Q: How can a binder cover a patch of methionine, valine, leucine and isoleucine while also satisfying the polar and charged groups around it? That is the problem at this site on a STAS domain-containing protein from Paenibacillus.

The target is: MEHPFSMDIRYTEDAVLLDLQGELNKPAEAVLLGHHPWEEGLQGGRLCLVLNLQDINYINSAGMALLIRLARAGKKGKYHTFAYGVSEHYQKLFRMVGLTEYMMIYPEEQAVKERIAALREASSKDELS

The starting design, an 85-residue minibinder, is: DEEEEEIEEILEELEEILKEGEKQGDDQFALMYRFYKLAKKKVGDNDPKLILDFMTDLLKIILPGDDKDEEEIEEIAEEKLKKIQ

Folding the sequences together gives this model.
Amino acid sequence: MEHPFSMDIRYTEDAVLLDLQGELNKPAEAVLLGHHPWEEGLQGGRLCLVLNLQDINYINSAGMALLIRLARAGKKGKYHTFAYGVSEHYQKLFRMVGLTEYMMIYPEEQAVKERIAALREASSKDELS
Amino acid sequence: DEEEEEIEEILEELEEILKEGEKQGDDQFALMYRFYKLAKKKVGDNDPKLILDFMTDLLKIILPGDDKDEEEIEEIAEEKLKKIQ
């Protein structure tokens, strides 16, 4: 196996971040879906899931199915799903299959952090007080 | 025109992904690549949007992972290929 899948998990106040490496394929499904019941919400009640794909070298058909399933889980779990580090090839594929309806794509982590901050500010804004 | 050029670029990038999948033994991407080539042969270079629409439909059938077997997917793909004008 030239590029085995691995995953690291990071937490911020608002987000769970998954740093993914290798190939996104059938073995990756077992690791990702077995780690947490994503349809039930995020750890600690967090509202944002962030997928770091910059070290993913290839996504096969099983990996695409995994991403679709994971991104749809966010709707049921009532959280936002973001991705960054997505190559041009995969950004176009993601748009074609409708994945971008469930997963917002950004060029880098800082852009995702700024989006999350804007979402939190808008949802918590009560200027009447 | 600019829309056709963008579509052609998308198809070239999709082709690269599917070709790599075939090389790695991904049966679903290999099947998609075969039908991509058949669609290109049928349509030629005159209307890349027809190829894109066909491939988009095919990808949406295959990638959700609803456990259709290869023979069932192939039958659906052949029917859709026949309908390309």
């Amino acid at each position: 196996m030239e590029h085995p899948f691995s995953m690291d998990i990071r937490y911020t106040e608002d987000a769970v971040l998954l740093d993914l490496q290798g190939e996104l394929n059938k073995p990756a499904e077992a690791v990702l879906l077995g780690h947490h019941p994503w349809e039930e919400g995020l750890q600690g009640g967090r509202l944002c899931l962030v997928l770091n794909l910059q070290d993913i070298n290839y996504i096969n058909s099983a990996g695409m199915a995994l991403l679709i399933r994971l991104a749809r889980a966010g709707k049921k779990g009532k959280y936002h799903t973001f991705a960054y580090g997505v190559s041009e090839h995969y950004q176009k594929l993601f748009r074609m299959v409708g994945l971008t309806e469930y997963m917002m794509i950004y060029p880098e982590e800082q852009a995702v952090k700024e989006r999350i901050a804007a979402l939190r500010e808008a949802s918590s804004k009560d200027e009447l007080s | 025109d600019e829309e056709e050029e963008e579509i052609e670029e998308i198809l070239e990038e999709l082709e690269e992904i599917l070709k790599e999948g075939e090389k790695q033994g991904d049966d679903q991407f290999a099947l998609m690549y075969r039908f991509y080539k058949l669609a290109k042969k049928k349509v030629g270079d005159n209307d890349p949007k027809l190829i894109l629409d066909f491939m988009t439909d095919l990808l949406k059938i295959i990638l959700p992972g609803d456990d259709k077997d290869e023979e069932e997917i192939e039958e659906i793909a052949e029917e859709k290929l026949k309908k390309i004008q």

A: Every structure and binding effect here comes from evaluating computer-modelled interfaces, not from measurement. At the start, binder helices 1 and 3 cover the target's hydrophobic L93, M96 and V97. Helix 1 also runs past target Y58, H89 and K92, while the following loop and the beginning of helix 2 meet target N60 and S61. Each candidate is compared with the template, the best design so far.

Q: What does K60W do in binder helix 3?

A: It is predicted to bind more weakly, so K60 stays. The lysine rests against target V97. Tryptophan keeps that contact, reaches target I68 and R72, and hydrogen-bonds to the V97 backbone. Elsewhere, binder E13 gains a hydrogen bond to target H89, but the backbone bonds from binder I17 and G21 to target Y58 disappear. Fitting the large ring may shift the binder at their expense.

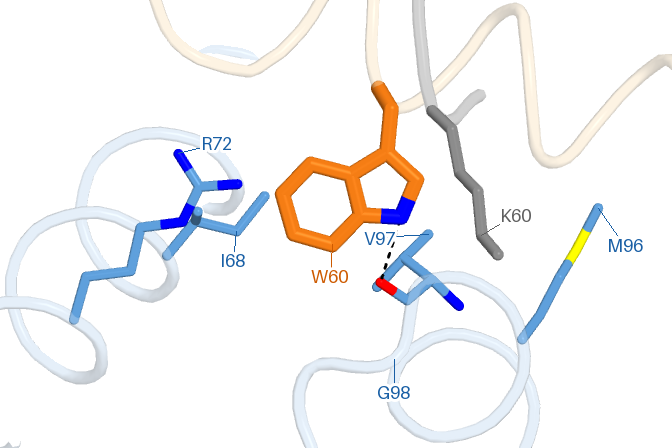
K60W is shown with the old side chain in gray, the new one in orange, and target I68, R72, M96, V97 and G98 in blue. These views use one predicted model apiece and draw its polar contacts as dashes; the text counts only contacts that most of the models share.

Q: And D26H, in the loop after helix 1?

A: The calculation strongly disfavors it. Aspartate hydrogen-bonds to both the backbone and the side chain of target S61, a job that suits a compact carboxylate. With histidine, the model cannot place the binder reliably, so the new contacts are unknown.

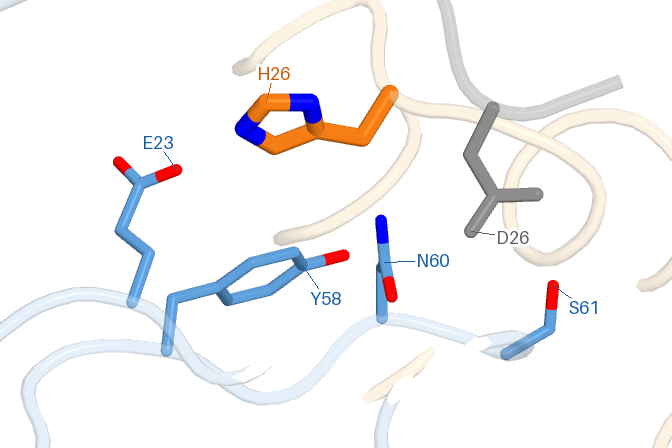
D26H is shown with target E23, Y58, N60 and S61.

Q: What about Q24W, late in helix 1?

A: Computed binding goes down sharply. Both side chains lie against target Y58, but with tryptophan, binder I17 loses its backbone hydrogen bond to that tyrosine. The bulk may disturb the fit there, though this one bond hardly explains so large a drop.

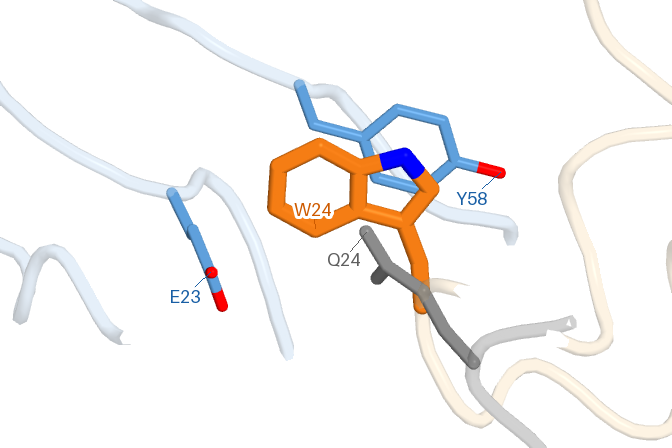
Q24W is shown beside target E23 and Y58.

Q: How does P64Y fare in helix 3?

A: It is predicted to stabilize the complex, and this candidate becomes the template. Proline only grazes target A65 and I68. Tyrosine lies against target I68, R72 and V97 and hydrogen-bonds to the V97 backbone, while binder L63 also gains contact with V97. The likely benefit is a ring that covers nonpolar surface and carries a hydroxyl to an available backbone group.

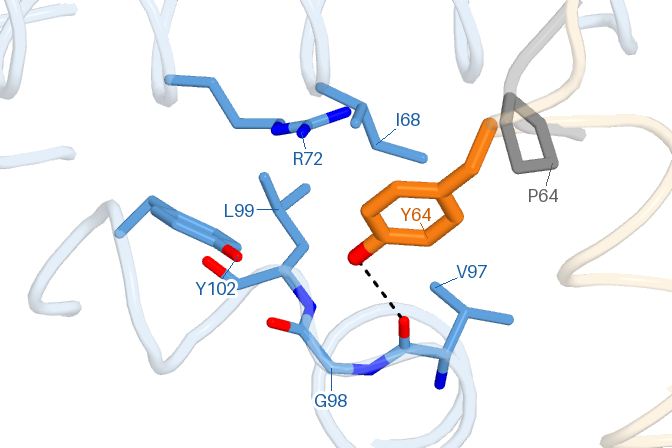
P64Y is shown among target I68, R72, V97, G98, L99 and Y102.

Q: What happens with E13R, a charge reversal in helix 1?

A: Computed binding is about the same, and the template stands. Glutamate touches target H89 and K92 and hydrogen-bonds to H89, whereas arginine only touches H89. Nearby, binder I17 trades target H89 and L93 for Y58. The negative charge appears dispensable, even beside a lysine.

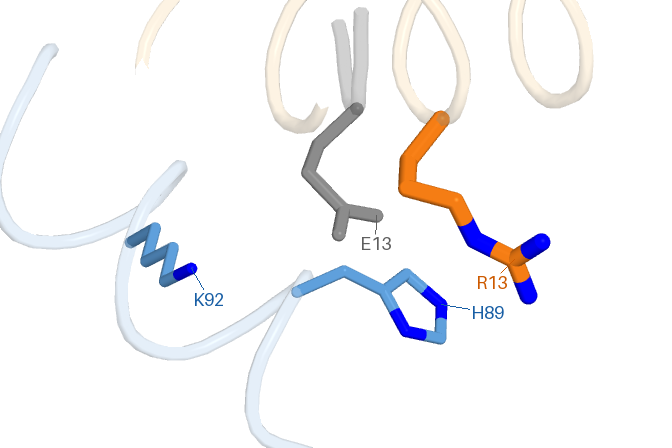
E13R is shown with target H89 and K92.

Q: And its neighbor, L14Y?

A: The calculation has no clear preference, so L14 stays. Leucine contacts target M96, and tyrosine reaches L93 as well. Other contacts come and go: binder F29 gains target M64, for example, while binder L59 loses target M96. The gains and losses may cancel.

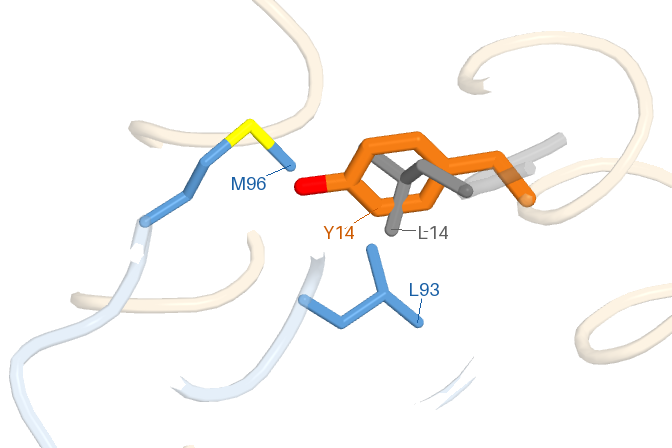
L14Y is shown next to target L93 and M96.

Q: What does D26Q do in the loop?

A: It is predicted to destabilize the complex greatly. Glutamine makes no lasting contact, so the aspartate's hydrogen bonds to target S61 vanish. Binder L14 and L52 also lose target M96, and binder Y64 loses target R72, although binder L59 gains target L93. Leaving the loop unanchored may loosen the wider interface.

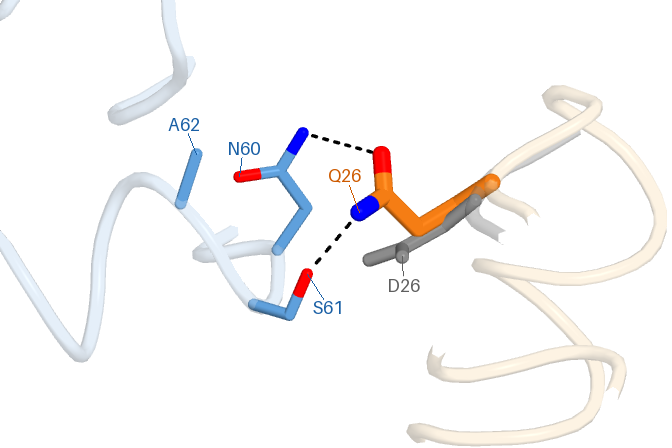
D26Q is shown with target N60, S61 and A62.

Q: How about M55I in helix 3?

A: Predicted binding hardly moves, and the substitution is not kept. Methionine just brushes target M96, and isoleucine has no consistent partner. Some packing around M96 is lost, but binder position 55 seems peripheral.

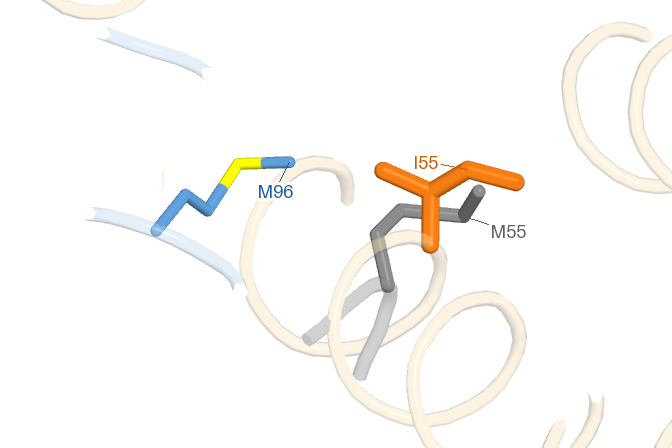
M55I is shown near target M96.

Q: What comes of E13S in helix 1?

A: This candidate is predicted to bind more tightly, so the template now carries E13S/P64Y. Like glutamate, serine hydrogen-bonds to target H89 and touches H89 and K92, so the contacts do not explain the gain. Perhaps a smaller side chain fits more easily here.

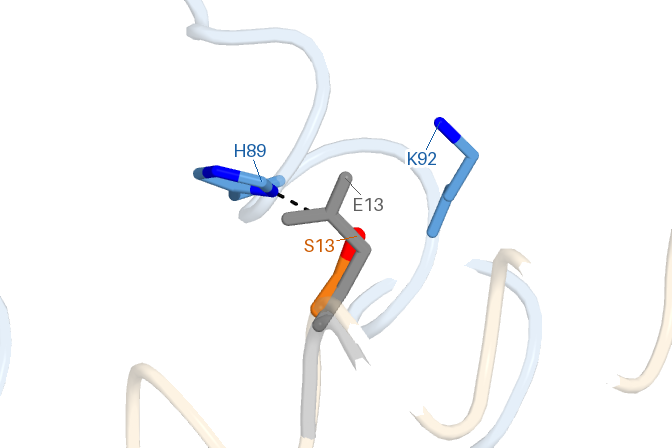
E13S is shown beside target H89 and K92.

Q: And T56S, in helix 3?

A: Computed binding stays roughly level, and T56 remains. Both residues contact target M96. Serine adds a hydrogen bond to its backbone, but binder Y64 loses its packing against target V97, which may offset that.

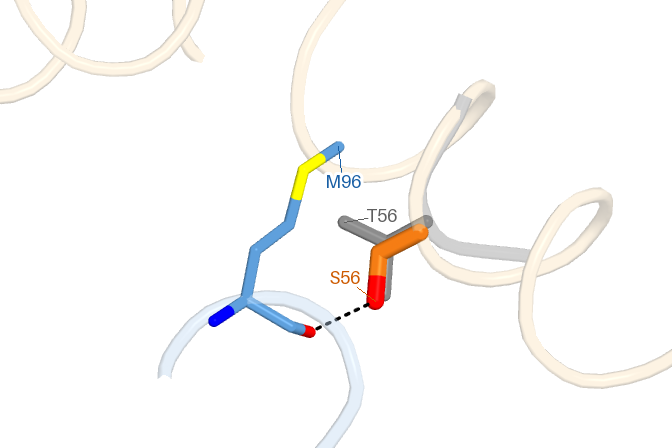
T56S is shown with target M96.

Q: What about shortening a helix 1 side chain with E20D?

A: It is neither favored nor disfavored by the calculation, so E20 stays. Glutamate lies along target Y58, which aspartate scarcely reaches. Binder I17 and G21 lose their backbone bonds to Y58, while binder D26 gains packing against target S61. This cautions against blaming the tryptophan results on those bonds alone.

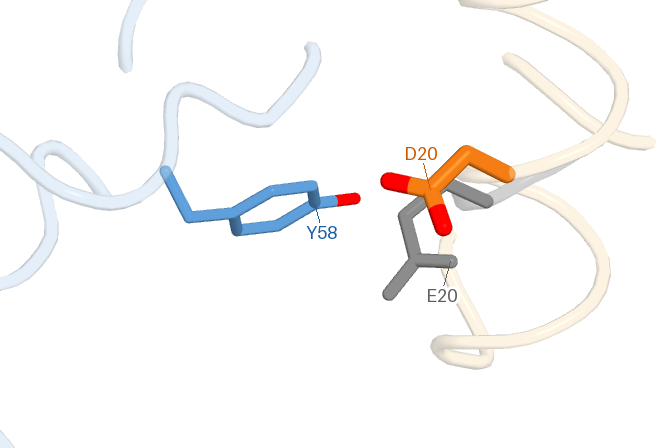
E20D is shown next to target Y58.

Q: What if S13G removes that side chain altogether?

A: Predicted binding is essentially unchanged, and the template keeps serine. Glycine gives up the hydrogen bond to target H89 and the contact with K92, and only skims H89. That suggests small size matters more here than the hydroxyl does.

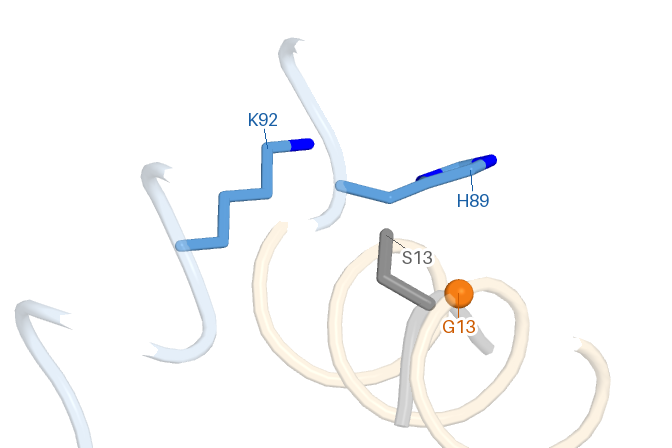
S13G is shown with target H89 and K92.

Q: How does D26Q behave on the E13S/P64Y template?

A: This time computed binding holds about steady, though D26 is retained. Glutamine again finds no stable partner, and binder Q28 loses its hydrogen bond to target S61. However, binder D27 now hydrogen-bonds to target N60 and the S61 backbone. The neighboring aspartate plausibly takes over as anchor, but the contacts do not reveal why it does so only on this template.

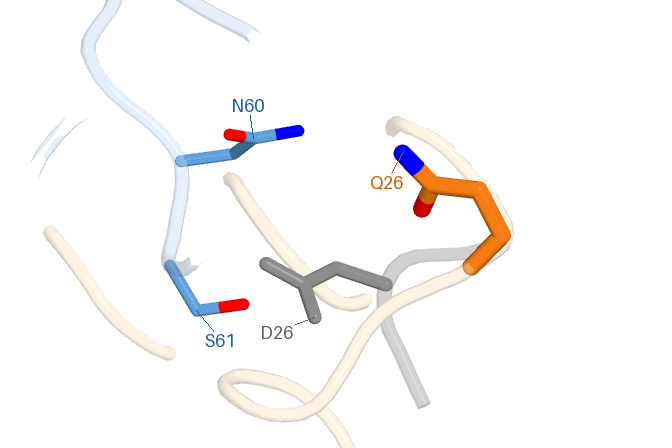
D26Q is shown beside target N60 and S61.

Q: What does L14R do in helix 1?

A: It is predicted to destabilize the complex, so leucine stays. Arginine touches target L93 instead of M96. Binder E16 loses its hydrogen bond to target H89, and binder I17 loses its packing against H89 and L93. Since tyrosine is tolerated here, a charge against the hydrophobic patch is a likelier problem than size.

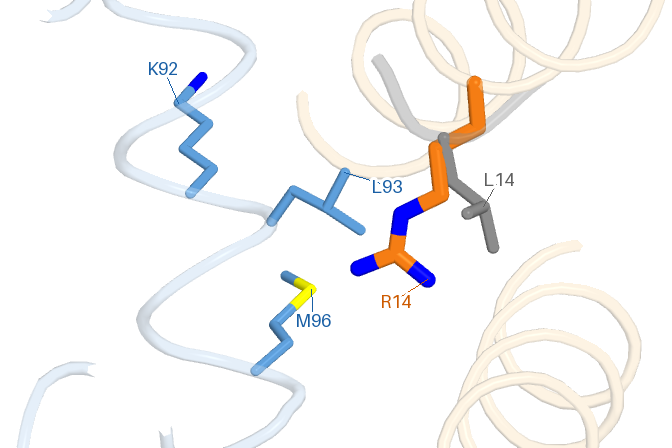
L14R is shown with target K92, L93 and M96.

Q: And I62V, in helix 3?

A: The calculation finds little difference, and I62 remains. Neither side chain consistently meets the target. Binder Y64 loses its packing against target V97, at no evident cost.

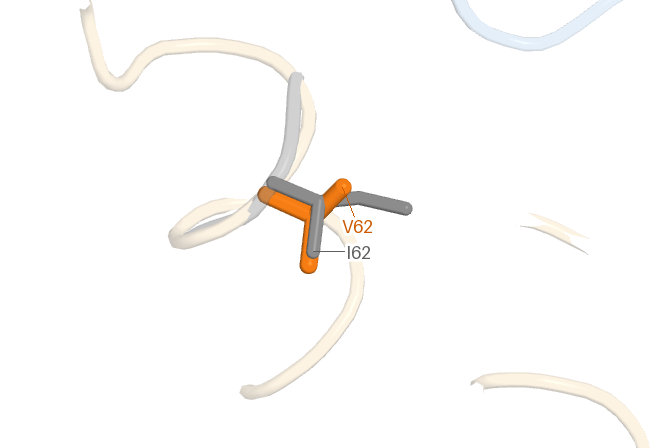
I62V is shown with no target residue close enough to draw.

Q: What is the effect of Y64S in the same helix?

A: Computed binding goes down, so tyrosine stays. In this template it contacts target I68, R72 and V97 and hydrogen-bonds to the backbones of V97 and L99. Serine keeps none of this, and binder L63 also loses V97. A hydroxyl apparently does little without the ring's reach and surface.

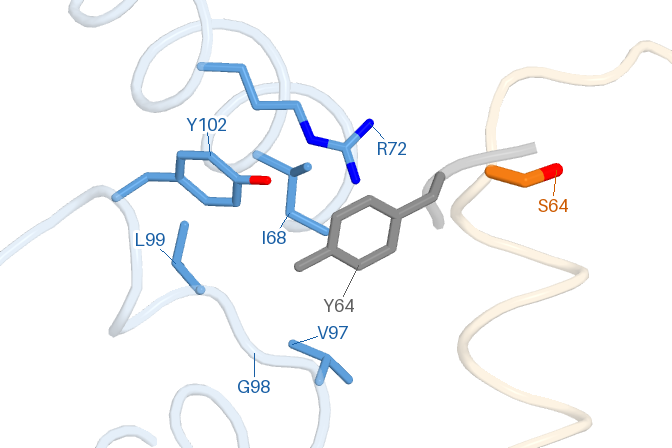
Y64S is shown among target I68, R72, V97, G98, L99 and Y102.

Q: How about D67G, in the loop after helix 3?

A: It is predicted to leave the complex about as stable, and it is not carried forward. Neither aspartate nor glycine holds a contact with the target.

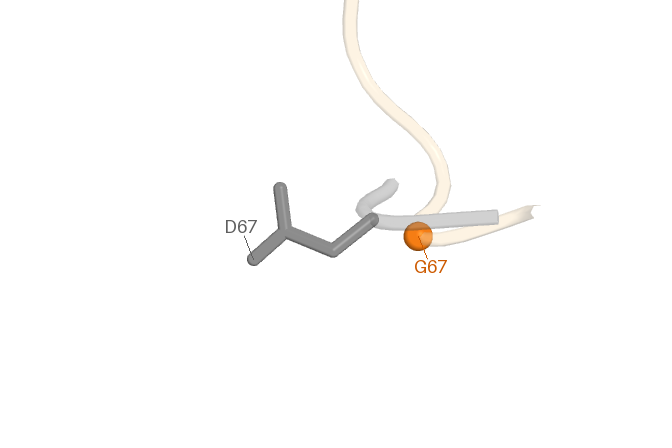
D67G is shown without any target residue in drawing range.

Q: Which design comes out best overall?

A: The one carrying E13S/P64Y, which is predicted to bind far more tightly than the start and has a confidently modelled interface.

Its sequence is: DEEEEEIEEILESLEEILKEGEKQGDDQFALMYRFYKLAKKKVGDNDPKLILDFMTDLLKIILYGDDKDEEEIEEIAEEKLKKIQ

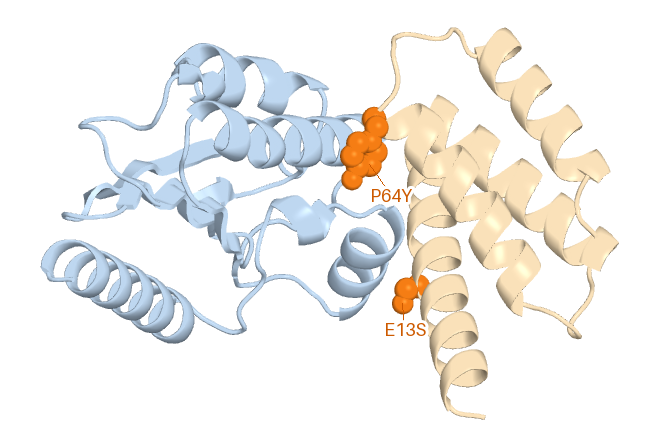
The whole final complex is shown with the target in pale blue, the binder in pale orange, and the substituted S13 and Y64 side chains as orange spheres.

Q: So what does this target want from a binder?

A: The predictions favor a hydrophobic center with polar anchors around it. Binder I10, L14, I17, L52, T56, L59 and L63 cover the surface formed by target M64, L93, M96 and V97. At binder position 64, they favor tyrosine, which extends that cover to target I68 and R72 and bonds to the target backbone. At binder position 13, facing target H89, they favor a small residue such as serine. In the loop, they favor an aspartate bonding to target S61, normally binder D26.

The calculation disfavors arginine at binder position 14, tryptophan at 24 or 60, serine in place of Y64, and losing D26 with no neighbor taking its role. Substitutions at binder positions 55, 62 and 67, which make little or no contact, bring no predicted gain.